User: The target is ribosomal protein S18-alanine N-acetyltransferase from Sphingomonadaceae.

Target sequence: MTIIASRDEPATSAARRDLDAVMAIMDGAFDPRFGEGWSRAQCRGMLGDTNSWIIVDRQDDRPVGFALSRMIVDEAELLLIAVQPEYRGKGIGRNMLKEVARTARARGAARLHLEVRDGNAAADLYSAIGFEQIGRRKNYYSGRDGEHFDAITLALQLDAPAEQ

Starting minibinder: PPPDPPGVYHFAAILTRKVERRGRDPAVRREVREYFEFQYRFFKKEGNPEAVALFRRFLRRLER

Co-folded model of the target and the binder:
Amino acid sequence: MTIIASRDEPATSAARRDLDAVMAIMDGAFDPRFGEGWSRAQCRGMLGDTNSWIIVDRQDDRPVGFALSRMIVDEAELLLIAVQPEYRGKGIGRNMLKEVARTARARGAARLHLEVRDGNAAADLYSAIGFEQIGRRKNYYSGRDGEHFDAITLALQLDAPAEQ
Amino acid sequence: PPPDPPGVYHFAAILTRKVERRGRDPAVRREVREYFEFQYRFFKKEGNPEAVALFRRFLRRLER
Repeated sequence: MTIIASRDEPATSAARRDLDAVMAIMDGAFDPRFGEGWSRAQCRGMLGDTNSWIIVDRQDDRPVGFALSRMIVDEAELLLIAVQPEYRGKGIGRNMLKEVARTARARGAARLHLEVRDGNAAADLYSAIGFEQIGRRKNYYSGRDGEHFDAITLALQLDAPAEQ
Repeated sequence: PPPDPPGVYHFAAILTRKVERRGRDPAVRREVREYFEFQYRFFKKEGNPEAVALFRRFLRRLER
């Protein structure tokens, strides 16, 4: 029997489509003043990692947001999450974050970690979903003008029983 | 010096501690080592010598 999808074409095509979607969103979503976007090569390398996964949110077949995550052992990490500016305020980021958590739980993760710059407006979103602060590093991020910002590490417990 | 991304540092520290607490499980140690080796190569290619040194130290710690 000959495999119709020979030579990784379906997996390669899906990875190429995801990479193209990520790069389209990346160019519009991150403020260049903070230098937080990833290059195409960085994203391609991470998407090829079997410990990583991506969620792409699409509206009318147009990619409007993505979340890139990884899991090592039973610890998951949200690496990047972005929504196209014209689609913000519609709950897309919240829905993707919930999907990341659900996927991490289904893969057996005990926790989902993320990091934000102190003062990041998304902190209320993370708290509402159930993330809790587990660490802080002073003056960890550098801005373009010599500013320094603390980094806050947040974690969501995925295997804990429901709170009483 | 430019800092490592804090999530990468904290995540690496959490993984290292997990290996130390479960240091008799070769599969856990191997998986964390492979991740640290990936990060080492990534930052070496990107030209971030402080992150390279950081992950070299984490790799050495896994051998203890």

Reply: All the structures and changes in binding discussed here come from computation, not experiment.

User: What does Y35->D do in the binder's second helix?

Reply: It makes a poorer predicted binder. Y35 lies against the target's R70 and I72 and hydrogen-bonds to R70, whereas the aspartate version has no reliable pose. Aspartate might seem a natural partner for arginine, but it is probably too short and polar to replace a ring covering I72.

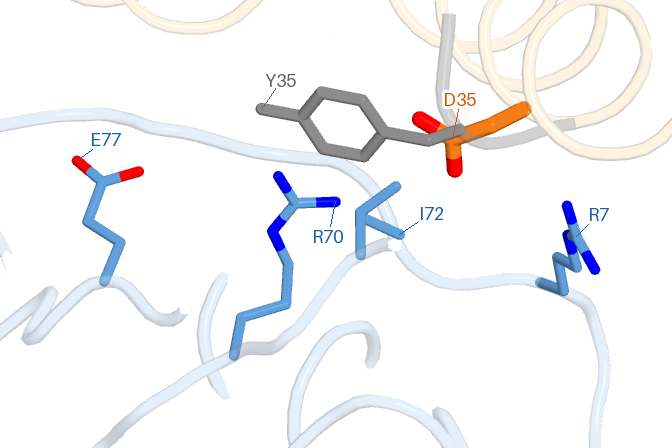
Binder Y35->D near the target's R70, I72 and E77, with the old side chain gray, the new one orange and target residues blue. Here and below, any dashes link polar atoms that lie close in one sampled model; only those that persist from model to model count as bonds in the text.

User: What about F42->M in the same helix?

Reply: The candidate ranks level with the starting design and is set aside. Both side chains rest against the target's Q42, so a flexible hydrophobic chain seems able to stand in for the ring.

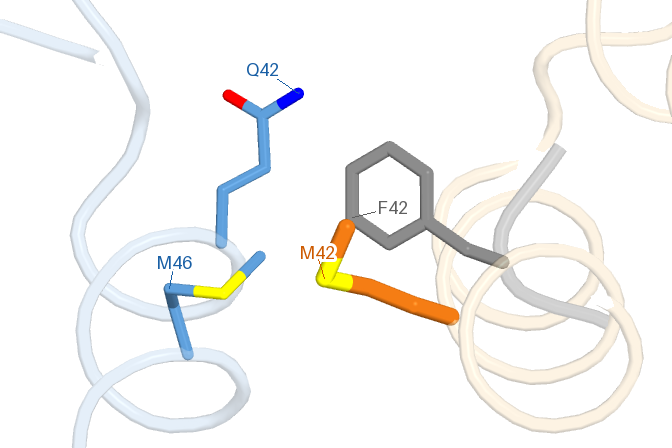
Binder F42->M beside the target's Q42 and M46.

User: And P6->A, in the binder's opening loop?

Reply: Predicted binding is essentially unchanged, so proline stays. It only grazes the target's R137 and Y140, and alanine similarly brushes E115 and R137, leaving little contact to gain or lose.

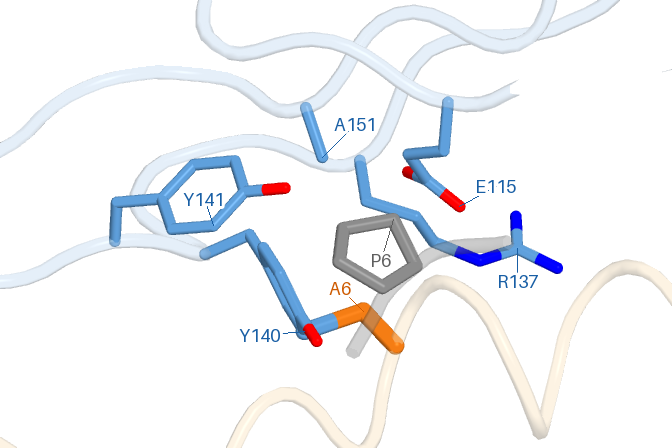
Binder P6->A near the target's E115, R137 and Y140.

User: How do E31->A and Y35->F fare together?

Reply: By the score they tie with the starting design, and neither is kept. E31, in the second helix, lies against the target's V73 and hydrogen-bonds to its backbone, while alanine hardly reaches I72 or V73. F35 still covers R70 and I72 but cannot hydrogen-bond to R70. Both bonds look dispensable in this pair, although a shift in the pose clouds that reading.

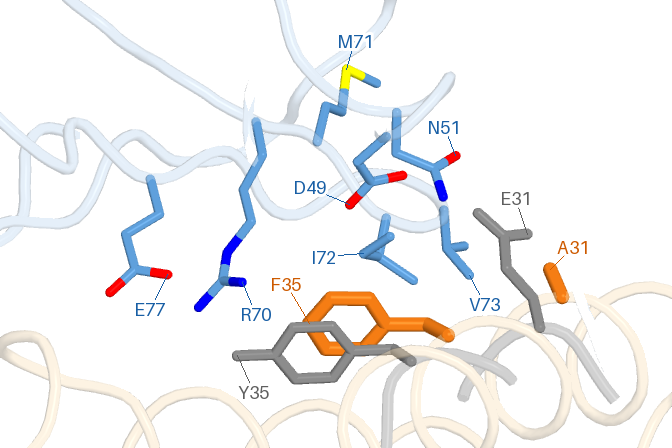
Binder E31->A and Y35->F near the target's R70, I72 and V73.

User: What happens with E46->D, farther along that helix?

Reply: The ranking hardly moves, and the mutation is dropped. Either acid makes only glancing contact with the target's Q42, so shortening the chain changes little.

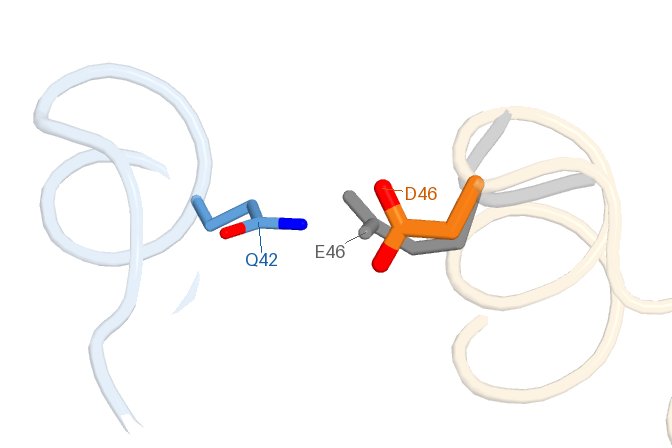
Binder E46->D near the target's Q42, with the old binder laid onto the new pose.

User: And E46->F?

Reply: This mutation is predicted to stabilize the complex, giving a new best design so far. Where glutamate only skimmed the target's Q42, phenylalanine settles against both A41 and Q42. The ring probably buries a patch of target helix that the acids left exposed.

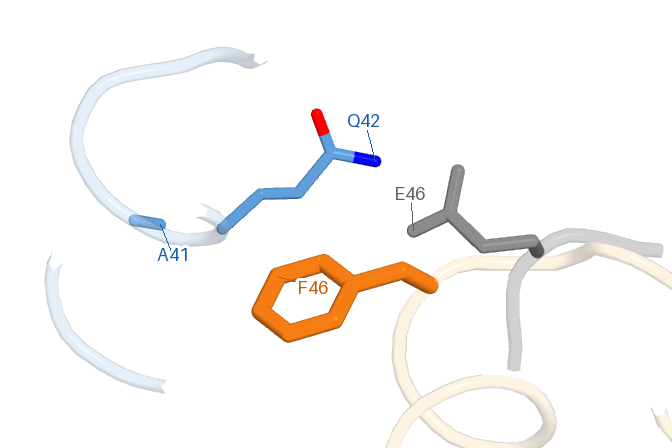
Binder E46->F beside the target's A41 and Q42.

User: With F46 in place, what does E31->W do?

Reply: It ranks far lower. Glutamate packs against the target's V73 and bonds to its backbone, but with tryptophan no dependable pose emerges. Since alanine was tolerated in an earlier pair, excess bulk is a likelier cause than the missing bond alone.

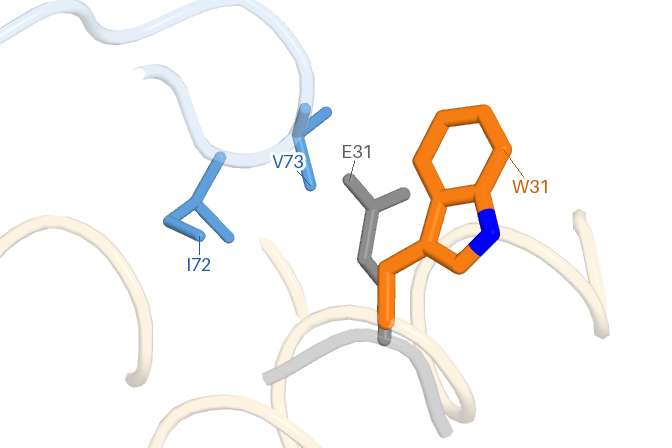
Binder E31->W near the target's I72 and V73.

User: What about D4->N with G7->R in the opening loop?

Reply: The pair is predicted to boost binding, and both are carried forward. D4 has no stable contact in the best design so far, whereas N4 lies against the target's Y141 and S142 and hydrogen-bonds to the S142 backbone. G7 only brushed E115 and R137, while R7 rests on Y141. The binder's P5 also gains contact with the target's Y140. The loop seems better anchored on these tyrosines, though neither mutation can be credited alone.

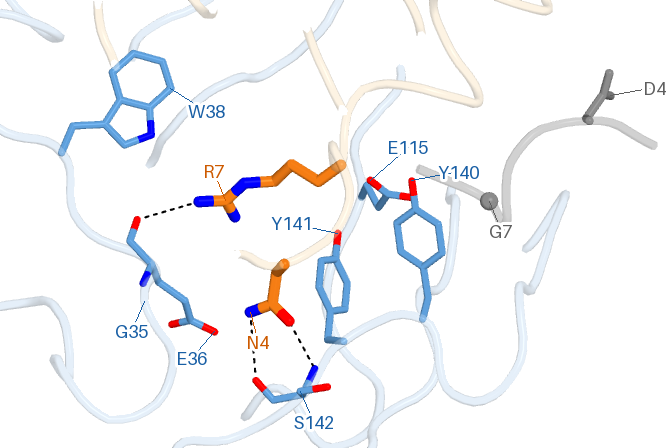
Binder D4->N and G7->R near the target's Y140, Y141 and S142, with the old binder laid onto the new pose.

User: How does N4->L with Y35->W compare?

Reply: It is neither a better nor a poorer predicted binder, so N4 and Y35 remain. Leucine gives up asparagine's contacts with the target's Y141 and S142, and binder P5 loses Y140. Tryptophan covers R70 and I72 as tyrosine did, without the hydrogen bond. Either these losses matter little or the larger ring offsets them.

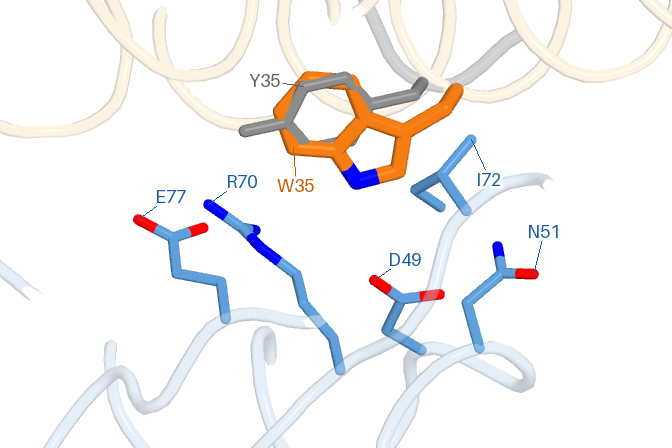
Binder Y35->W beside the target's R70 and I72.

User: What does V28->E do, early in the second helix?

Reply: It leaves predicted binding about the same and is not adopted. Both residues touch the target's V73. Glutamate's carbon stem may supply that contact while its charge stays in water.

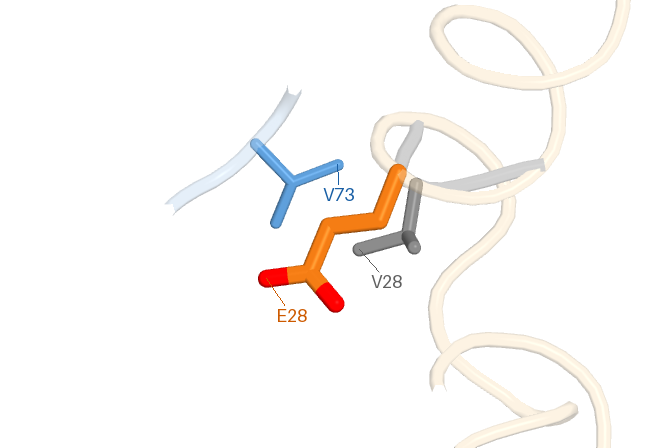
Binder V28->E beside the target's V73.

User: And F46->S?

Reply: The candidate is inferior by the score. Serine scarcely reaches the target's Q42 and loses the ring's contact with A41. Binder F11 picks up the target's R70, apparently without making up the loss. Like the two acids, serine suggests that position 46 benefits from a large nonpolar surface.

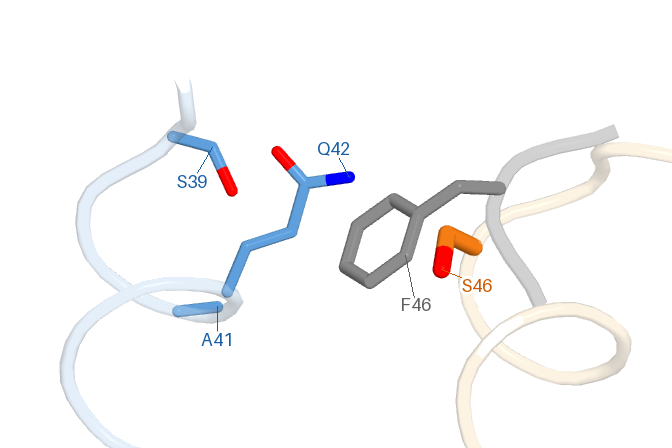
Binder F46->S near the target's A41 and Q42.

User: What about H10->Y in the first helix?

Reply: It ranks alongside the best design so far, which keeps its histidine. Either ring lies against the target's I134 and T153, so the larger one appears to add nothing useful.

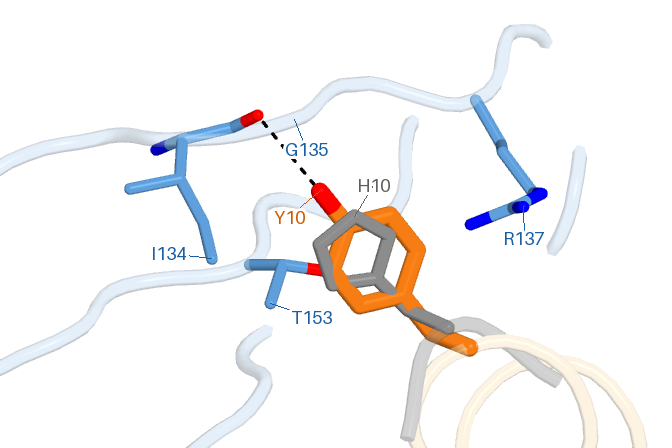
Binder H10->Y beside the target's I134 and T153.

User: What comes of P6->N with V32->I?

Reply: Together they are predicted to diminish binding. N6 keeps the backbone hydrogen bond that P6 now makes to the target's Y140, and also packs against that residue. In the second helix, I32 leans on V73, where valine only grazed I72 and V73. Binder R7 gains a salt bridge to the target's E115, but binder Y9 loses R137 and binder R22 loses its salt bridge to D74. Those distant losses may outweigh the gains, and neither mutation can be singled out.

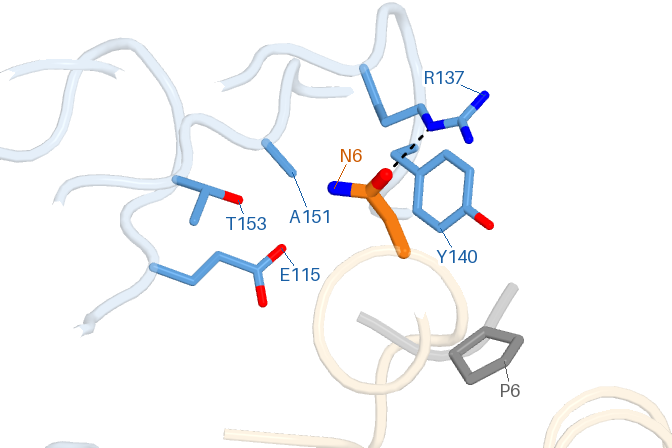
Binder P6->N near the target's E115, R137 and Y140, with the old binder laid onto the new pose.

User: And Y9->W with E31->D?

Reply: This candidate ranks lower. In the first helix, Y9 rests on the target's R137, while tryptophan lies on Y140 instead. Aspartate, one carbon shorter than glutamate, loses the bond to the V73 backbone and barely reaches I72 or V73. Alanine lost that bond too without an overall penalty, so the cost may come from the altered ring or a poorly placed charge.

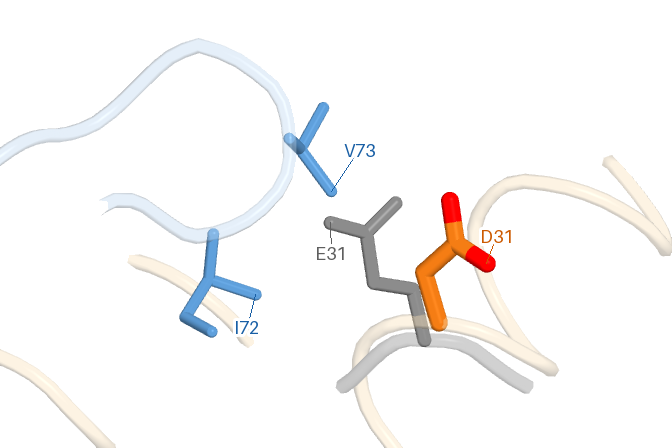
Binder E31->D near the target's I72 and V73.

User: What does R22->K do, in the loop between the helices?

Reply: No clear change in binding is predicted, and arginine stays. Its salt bridge to the target's D74 disappears, with lysine finding no lasting partner, while binder H10 gains a hydrogen bond to the target's E77. The bridge may be worth little, or the new bond may compensate.

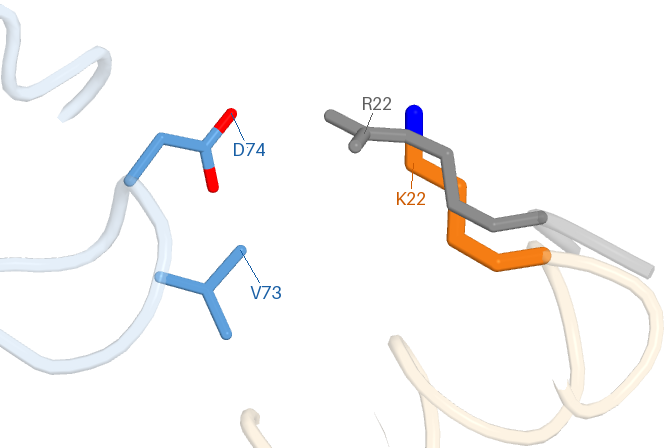
Binder R22->K near the target's V73 and D74.

User: How about P6->A with I14->V?

Reply: The result is a better predicted binder and becomes the best design so far. A6 loses proline's backbone bond to the target's Y140 and only skims R137. V14, in the first helix, touches E75 and H113 as isoleucine did, and binder H10 now packs against and hydrogen-bonds to H113. The smaller valine may let that helix settle closer. P6->A alone was neutral, but in an earlier design, so the credit stays with the pair.

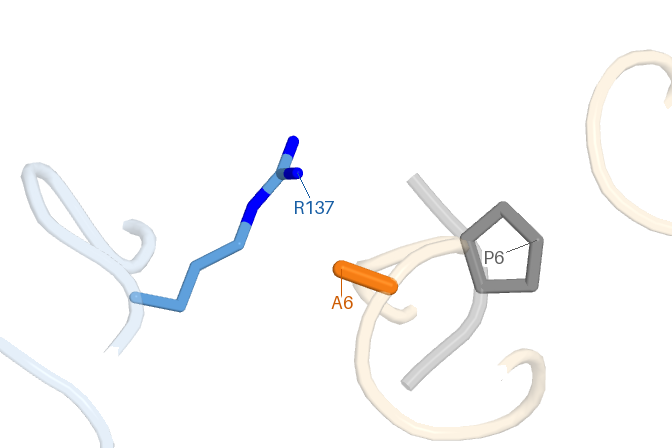
Binder P6->A near the target's R137, with the old binder laid onto the new pose.

User: What does Y35->H do to that design?

Reply: It is superior by the score and is carried forward. By now Y35 packs against the target's R70 and I72 without a hydrogen bond, and histidine does the same, while binder F42 gains contact with the target's G45. A compact ring may seat the helix better while preserving the cover that aspartate presumably lacks, though the local contacts alone do not explain the gain.

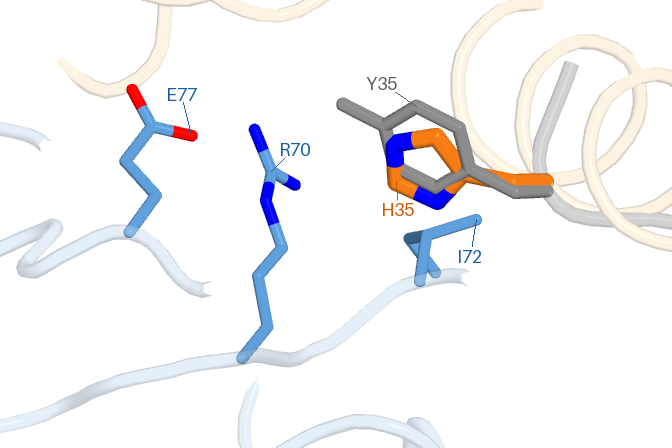
Binder Y35->H beside the target's R70, I72 and E77.

User: And Q39->M with F42->L, both in the second helix?

Reply: They are predicted to destabilize the complex. Methionine trades glutamine's hydrogen bond to the target's R70 for simple packing. Leucine keeps the target's G45 and M46 but loses Q42, which both phenylalanine and methionine reached. Binder Y9 regains the target's R137, apparently to little benefit. Either mutation, or both, could be responsible.

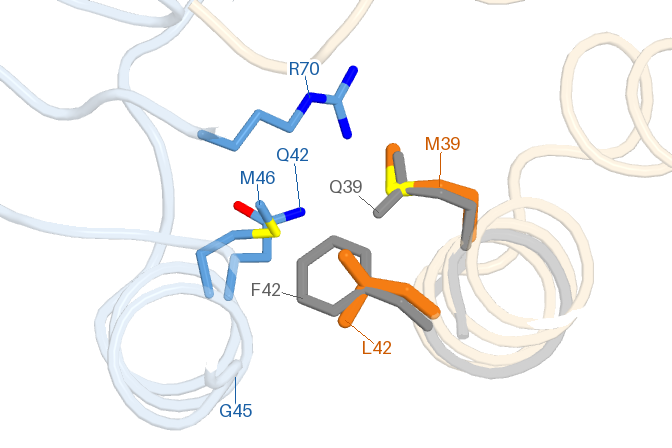
Binder Q39->M and F42->L near the target's Q42, G45, M46 and R70.

User: Which design is best overall, and what does this target want?

Reply: The best carries D4->N, P6->A, G7->R, I14->V, Y35->H and E46->F. It ranks far higher than the start, with a confidently predicted interface.

Final sequence: PPPNPARVYHFAAVLTRKVERRGRDPAVRREVREHFEFQYRFFKKFGNPEAVALFRRFLRRLER

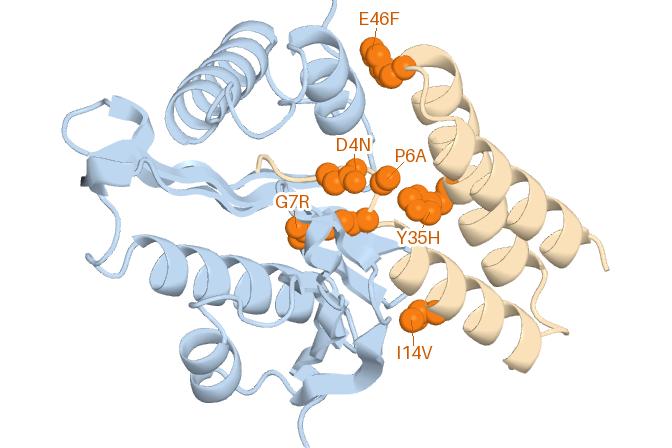
The whole final complex, with the target pale blue, the binder pale orange and side chains that differ from the start as orange spheres.

The predictions favor a hydrophobic first-helix face, with binder F11, V14 and L15 covering the target's strands around I72, E75 and H113. Binder H10 bonds to H113, while K18 and R22 pair with the target's acidic D74, and K18 also with E75. F11, L15 and K18 are never varied, so their importance is inferred from contacts alone. N4 and R7 arrive with a predicted gain, but their contacts do not persist in the final model.

On the second helix, the predictions favor a ring at binder position 35, preferably histidine, over the target's R70 and I72, with binder Q39 bonding to R70. Binder E31 reaches the target's V73 backbone, and position 28 beside V73 accepts valine or glutamate. Large hydrophobic side chains, here F38, F42 and F46, suit the target surface from A41 to D49.

They disfavor aspartate at binder position 35, short or acidic polar residues at 46, and especially tryptophan at 31. Extra bulk appears most useful where it covers an exposed patch, as at 46, and brings no evident benefit where a ring already fits, as at 10 and 35.